# Side-chain changes in a minibinder against a DUF6894 protein

The binder covers a surface made up of an exposed β-strand, the charged and nonpolar side chains beside it, and a loop near the target's C-terminus. The target is a DUF6894 domain-containing protein from a Hyphomicrobiaceae bacterium, and the binder is a 94-residue minibinder.

Target sequence: MRRRYFFHVKRGQVTILDQEGVELADIREAAREAARRGWEIAAHEALNGAPAGAGKIIIDDEWCTVLELPLQDIVDDRLPKVQPR

Starting binder sequence: GKEYYTLEELKKQLKDIIDKLKKKVKKILKEKIKESEISLPLDLKNASKEDIEKILDIYEKAHQEFKKIKGVKLSMVFEGDGKVVIKFKYKKEN

A model of the two together, with the target as the first chain:
């Protein structure tokens, strides 16, 4: 059964909410999607010279927060990656 | 301490955490506790990505069971360097 997951991005005291979400099969797929999004953020910030401050992706389902993943863990390649289809 | 855990040892760590949380819920309900919280560590420092995926499967099943209990919130928080915390919060809803 697919569930809707939301990928909020926290940088410092600012949290950018994902209001749309994405339907995914389970928490594993949500972790992979968060890793993909985290790499995109880190790459964009590095190219624009933004400091790599403390940040994390907060994954909610429709009920509560499921996972919290520091951006540093994602760029250190400690999490499963999204497999191409 | 132990530097390397097998997958079965990692599963046991998480299952022991889940069992402790189940006992905590039973106590909350029996004693009519209004608020409670606990954070329990899980050591994934040397876990492979495949091992982490299997740990997430067990966590997923526990998360689905705990969401059936009103007032319970359960999250898995990666804190860097393989350090993970399972955070449990309960607040009675009026």
């Amino acid at each position: 059964m697919r569930r809707r997951y939301f990928f909020h991005v926290k940088r410092g005291q600012v949290t950018i909410l994902d209001q749309e979400g994405v339907e995914l099969a389970d928490i594993r797929e949500a972790a992979r999607e968060a890793a993909r999004r985290g790499w995109e953020i880190a790459a964009h910030e590095a190219l624009n010279g933004a400091p790599a401050g403390a940040g994390k992706i907060i994954i909610d389902d429709e009920w509560c927060t499921v996972l919290e993943l520091p951006l540093q863990d994602i760029v250190d390649d400690r999490l499963p990656k999204v497999q191409p289809r | 301490g132990k530097e390397y855990y097998t997958l079965e040892e990692l599963k046991k760590q998480l299952k022991d955490i889940i069992d402790k949380l189940k006992k905590k819920v039973k106590k909350i309900l029996k004693e009519k506790i209004k608020e409670s919280e606990i954070s329990l560590p899980l050591d994934l420092k040397n876990a492979s990505k495949e091992d982490i995926e299997k740990i997430l499967d067990i966590y997923e099943k526990a998360h689905q069971e705990f969401k059936k209990i009103k007032g319970v919130k359960l999250s898995m928080v990666f804190e860097g360097d393989g350090k993970v915390v399972i955070k449990f919060k309960y607040k009675k809803e009026n």

In the starting complex, the binder's second strand pairs with the target backbone at Val66 and Glu68, while its second helix lies across target Arg3, Ile27, Arg28 and Trp63. All structures and shifts in binding described here are computed predictions, not measurements. Each change is made on the working design, the best one so far, and is compared with it.

## H63G

Replacing binder His63 with glycine is predicted to be deleterious. The histidine projects from the second helix against target Ile27, Trp63 and Val66, whereas glycine keeps no lasting contact. A new hydrogen bond between binder Glu60 and target Tyr5 does not make up the difference. Lost packing is the likely cause, although glycine may also loosen the helix. His63 is retained.

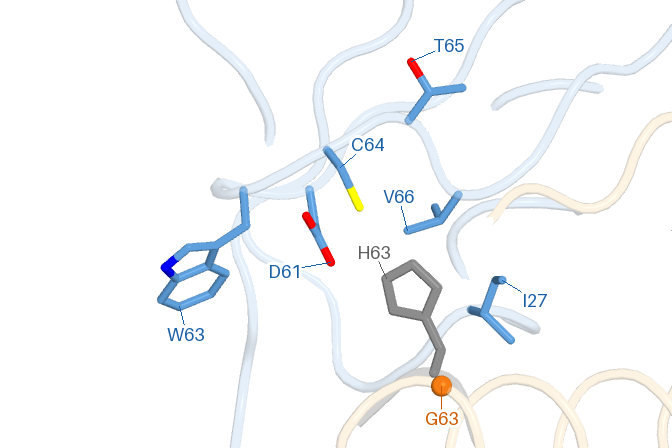
H63G is shown with the old side chain in gray, the new residue in orange and target residues, including Ile27, Trp63 and Val66, in blue. These views use one predicted model apiece and draw its polar contacts as dashes; only those that persist from model to model count as bonds in the text.

## K67I

Predicted affinity decreases sharply with K67I, one turn further along the helix. Binder Lys67 forms a salt bridge with target Asp61 and rests against Trp63, though it also sits near the positive Arg3. Isoleucine preserves only the tryptophan contact. This suggests that the salt bridge is worth much more than relief from the nearby like charge, and the lysine stays.

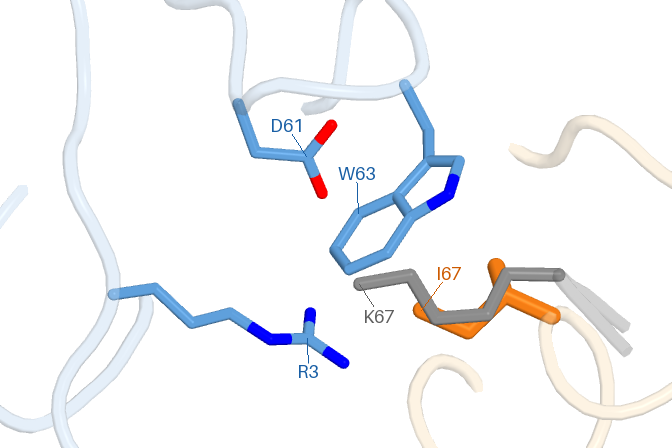
K67I is shown with target Arg3, Asp61 and Trp63.

## M76L

M76L, in the binder's second strand, is expected to reduce affinity. Both residues hydrogen-bond through their backbone to target Val66 and Glu68, and both lie against Leu67, so the contacts do not explain the loss. Flexible, unbranched methionine may fit the space better than leucine. The change is dropped.

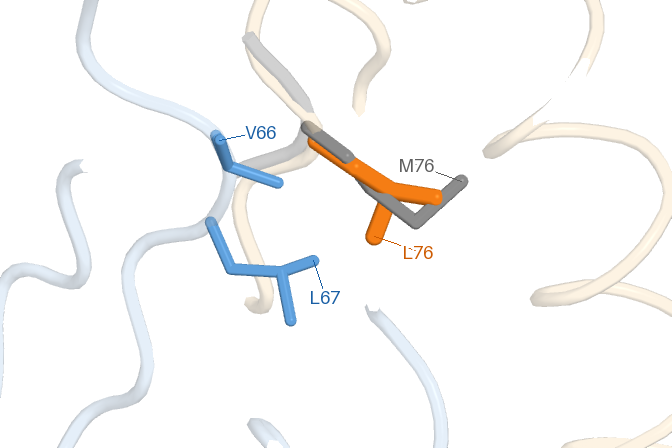
M76L appears beside target Val66 and Leu67.

## D81Y

The binder loop change D81Y is predicted to be neutral. Asp81 forms a salt bridge with target Arg78, while tyrosine only grazes that residue and Asp73. The ion pair therefore seems to contribute little, as is common where loops are mobile and water competes for the charges. The starting sequence remains the working design.

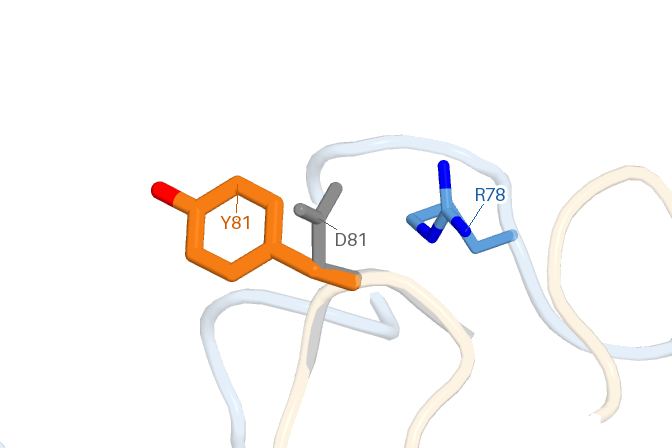
D81Y is drawn with target Arg78.

## E60D

Predicted affinity increases when Glu60, in the binder's second helix, is shortened to aspartate. The new residue keeps the salt bridge to target Arg3, the hydrogen bond to the Ile27 backbone and the packing against Ile27. It also touches target Asp26, despite their shared charge, and binder Leu56 now meets target Leu67. The shorter side chain may hold the same polar partners with less flexibility and let the helix settle closer. E60D enters the working design.

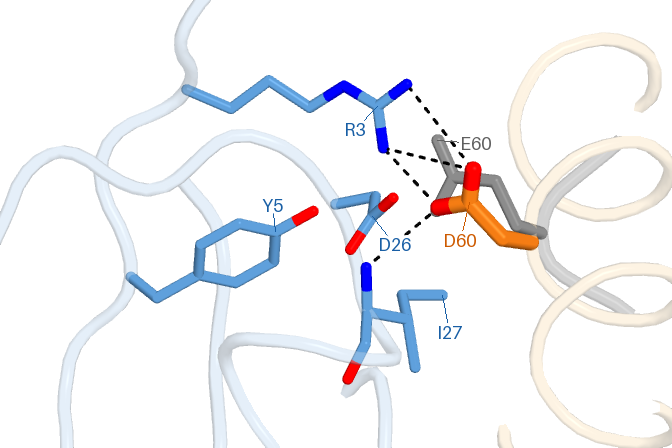
E60D is shown among target Arg3, Tyr5, Asp26 and Ile27.

## L74E

Placing glutamate at binder Leu74, in the second strand, is predicted to be deleterious. Either residue only skims the target around Cys64 to Val66, but contacts shift elsewhere. Binder Lys67 loses its salt bridge to target Asp61 and comes near Arg3, while binder His63 gains a hydrogen bond to Asp61. Binder Phe78 also loses contact with target Pro70. The added charge may thus act indirectly, by disturbing neighboring interactions. Leu74 is kept.

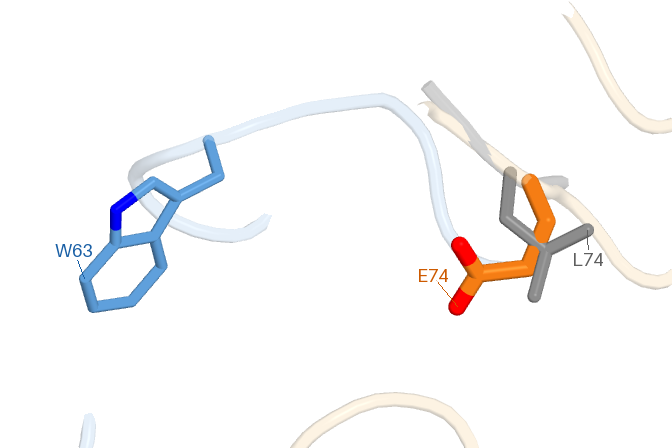
L74E is drawn with target Trp63.

## S75T

S75T, at the next position in the strand, is expected to enhance affinity. Binder Ser75 lies against target Thr65, and threonine keeps that contact while adding a hydrogen bond to the Thr65 backbone. The new bond and threonine's preference for β-strands plausibly explain the gain, which comes even though binder Leu56 no longer touches target Leu67. The working design now carries E60D/S75T.

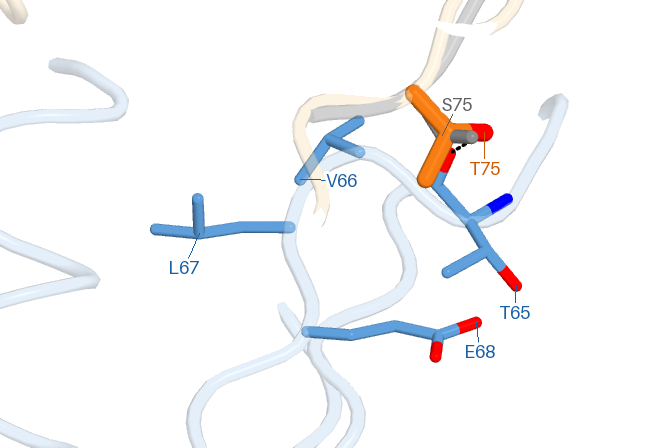
S75T appears alongside target Thr65, Val66, Leu67 and Glu68.

## E3K

Reversing the charge at binder Glu3 with lysine leaves predicted affinity about the same. The position lies in a loop at the binder's N-terminus, and neither residue makes a persistent contact with the target. The charge is probably too remote to matter, and the change is not adopted.

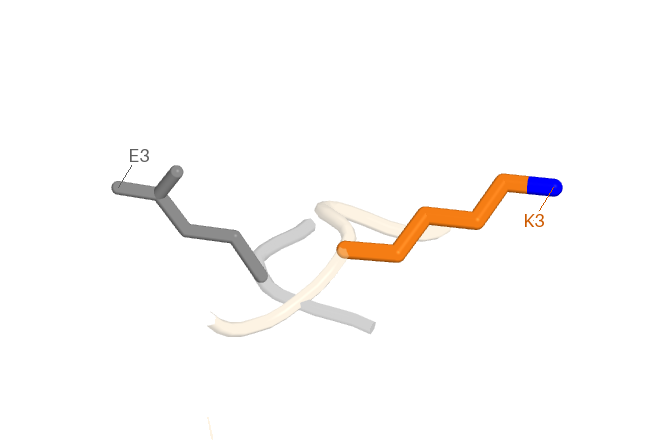
E3K is shown with no target residue close enough to draw.

## F88M

F88M, in the binder's third strand, is predicted to be neutral. Neither phenylalanine nor methionine engages the target. Exchanging one large nonpolar side chain for another here apparently leaves the binding surface undisturbed, and the working design keeps Phe88.

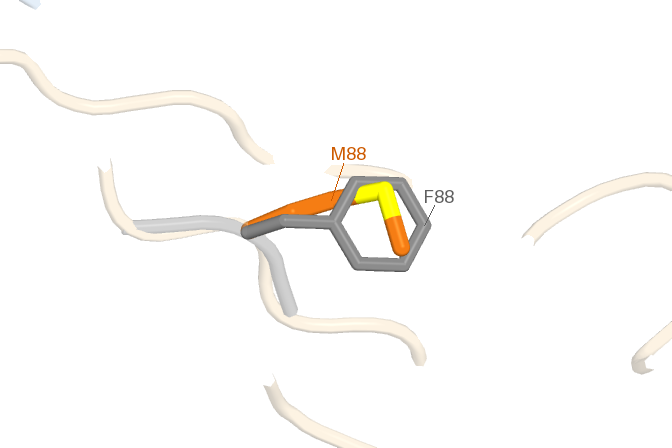
F88M is shown without target residues, as none lies nearby.

## K45S

Serine in place of binder Lys45 is expected to have little effect on affinity. This loop residue hydrogen-bonds to target Arg78 through its backbone, which serine does as well. Binder Asp81 gains a backbone hydrogen bond to target Asp73 but also approaches the negative Asp76. The side chain at position 45 seems to matter little, and lysine is retained.

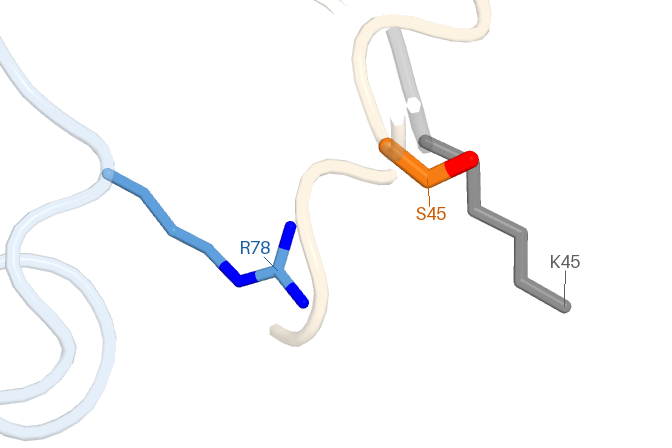
K45S is drawn with target Arg78.

## D81E

Predicted affinity is essentially unchanged by D81E. In the current working design, binder Asp81 has only marginal contact with target Asp73 and Arg78, and the longer glutamate merely brushes Asp73. Together with D81Y, this suggests that the loop position adds little to the interface. Aspartate stays.

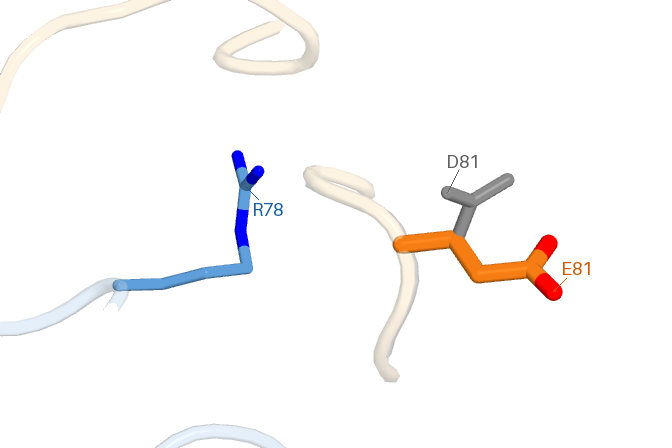
D81E appears with target Arg78.

## D51E

The conservative change D51E is predicted to be neutral. Binder Asp51 belongs to the second helix but has no sustained contact with the target, and lengthening it to glutamate creates none. The working design is unaltered.

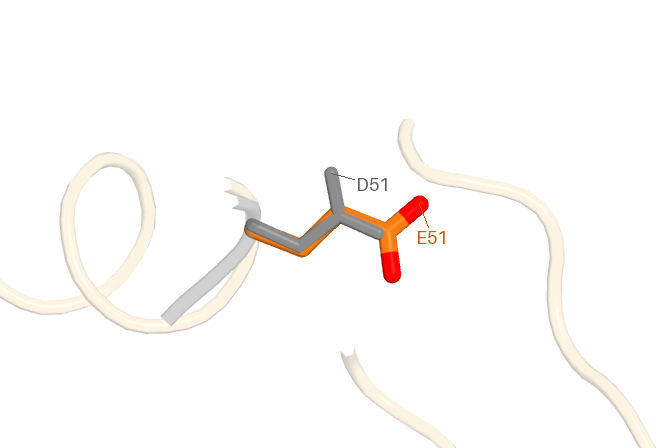
D51E is shown with no target residue within drawing range.

## L44Y

With L44Y, in a binder loop, predicted affinity decreases. Leucine only lightly touches target Arg78, whereas tyrosine presses against target Asp73, and binder Leu56 regains its contact with target Leu67. These added contacts do not account for the loss. One possibility is that the bulky ring fits the loop poorly or shields the aspartate from water. Leu44 is kept.

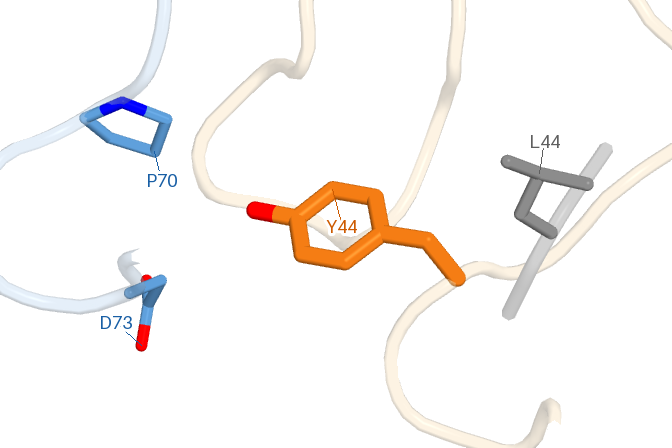
L44Y is shown beside target Pro70 and Asp73.

## D60M

D60M is expected to reduce affinity greatly. Binder Asp60 ties the second helix to target Arg3 and the Ile27 backbone while touching Asp26 and Ile27. With methionine, the binder cannot be placed reliably on the target, so the new contacts are unknown. Both aspartate and glutamate make the polar links, which points to loss of the carboxylate as the probable cause. Asp60 remains in the working design.

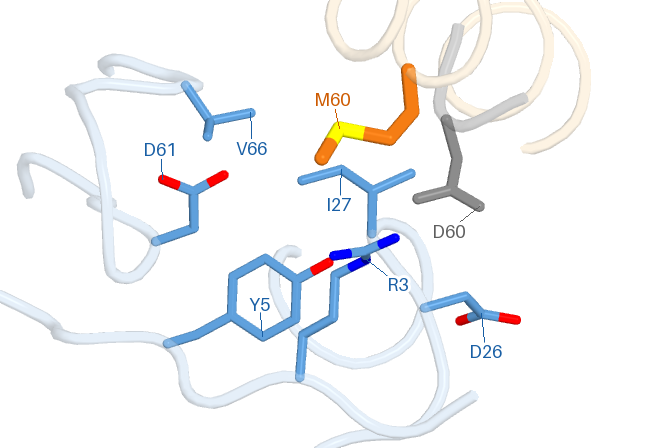
D60M is drawn with target residues including Arg3, Asp26 and Ile27.

## K73M

Exchanging binder Lys73 for methionine is predicted to be neutral. At this position in the second strand, both residues rest against target Cys64. The contact presumably uses the hydrocarbon part of lysine, which methionine can mimic without the charge. The change is not carried forward.

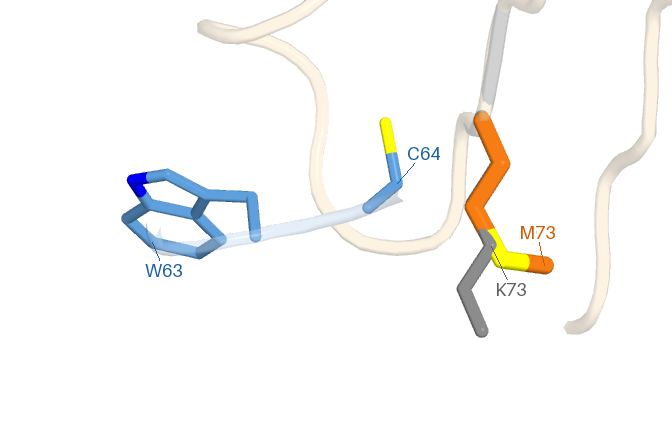
K73M appears next to target Trp63 and Cys64.

## K49I

Predicted affinity holds roughly steady with K49I, in the binder's second helix. Lys49 touches target Asp77 and forms a salt bridge with it, while isoleucine lies against target Leu79 and Pro80 instead. The target loop offers both charged and nonpolar partners, and the new packing may offset the lost ion pair. Lys49 is retained.

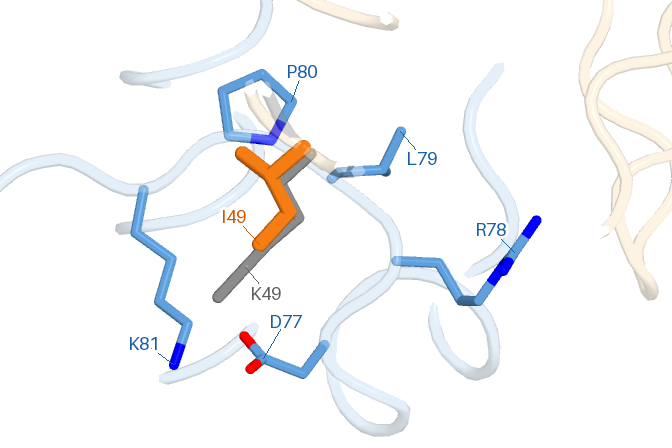
K49I is shown with the target loop from Asp77 to Lys81.

## K67R

Arginine at binder Lys67 is expected to leave affinity much as it is. It preserves the salt bridge with target Asp61 and the packing against Trp63, though its charge comes close to Arg3. Set against K67I, this suggests that the site needs a long, positive side chain and accepts either one. The working design keeps lysine.

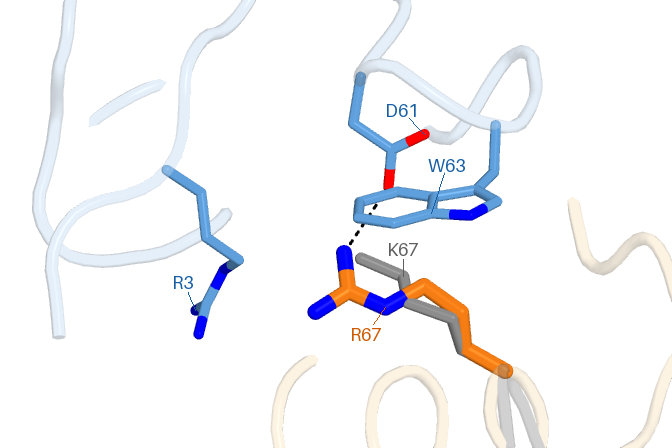
K67R is drawn among target Arg3, Asp61 and Trp63.

## Q64L

Q64L, in the binder's second helix, is predicted to be neutral. Glutamine and leucine both lean on target Arg3 without hydrogen-bonding to it. The amide therefore appears dispensable, while a more nonpolar surface brings no evident advantage. Gln64 stays.

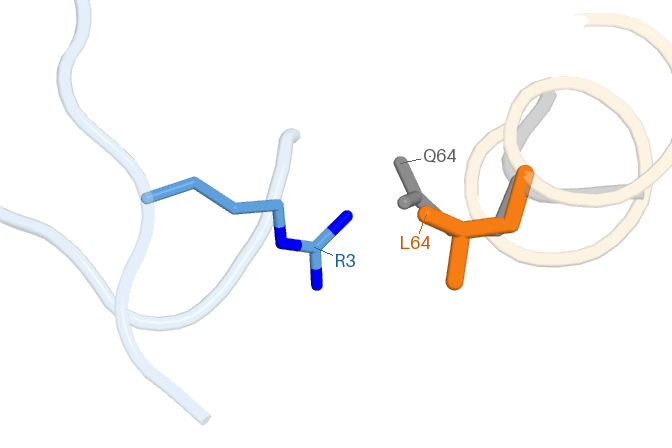
Q64L is shown beside target Arg3.

## The final design, E60D/S75T

The best design overall carries E60D/S75T. Its predicted affinity is much higher than that of the starting binder, and its interface is modelled with confidence. Each change is predicted to be beneficial at the step where it is introduced.

Final binder sequence: GKEYYTLEELKKQLKDIIDKLKKKVKKILKEKIKESEISLPLDLKNASKEDIEKILDIYDKAHQEFKKIKGVKLTMVFEGDGKVVIKFKYKKEN

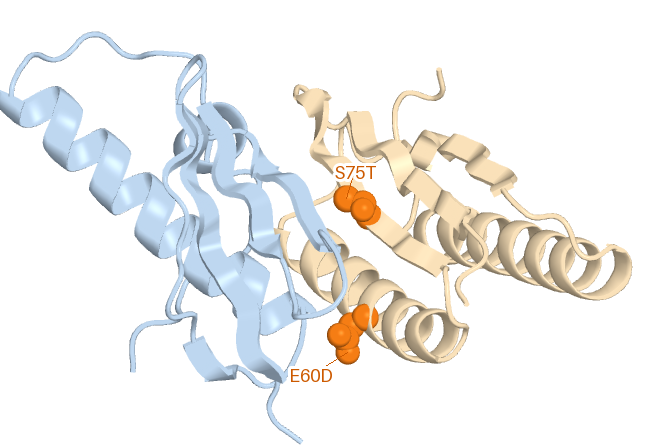
The whole final complex is shown with the target in pale blue, the binder in pale orange and the side chains changed by E60D/S75T as orange spheres.

## What the predictions favor for this target

Along the binder's second helix, the predictions favor matched charges on either side of a packed center. Position 60 needs a carboxylate, preferably the shorter aspartate, to engage target Arg3 and the Ile27 backbone. Position 67 needs lysine or arginine to pair with target Asp61 and lie against Trp63. Between them, binder His63 supplies bulk against target Ile27 and Val66. Binder Glu53 and Asp57 pair with target Arg28, and binder Tyr59 hydrogen-bonds to the target's Val66 backbone, but these positions are untested.

Along the second strand, the predictions favor backbone pairing with target Val66 and Glu68, supported by well-fitting side chains. Threonine is preferred to serine at binder position 75, where it hydrogen-bonds to the backbone of target Thr65, and methionine is preferred to leucine at 76. Binder Phe78, also untested, covers target Leu67, Leu69 and Leu79.

The changes to avoid are those that remove the charge at binder position 60 or 67 or the side chain at 63. Glutamate at 74 and tyrosine at 44 are also expected to reduce affinity, although the leucines they replace hardly reach the target. Binder positions 3, 45, 49, 51, 64, 73, 81 and 88 tolerate the changes tried, with no predicted gain.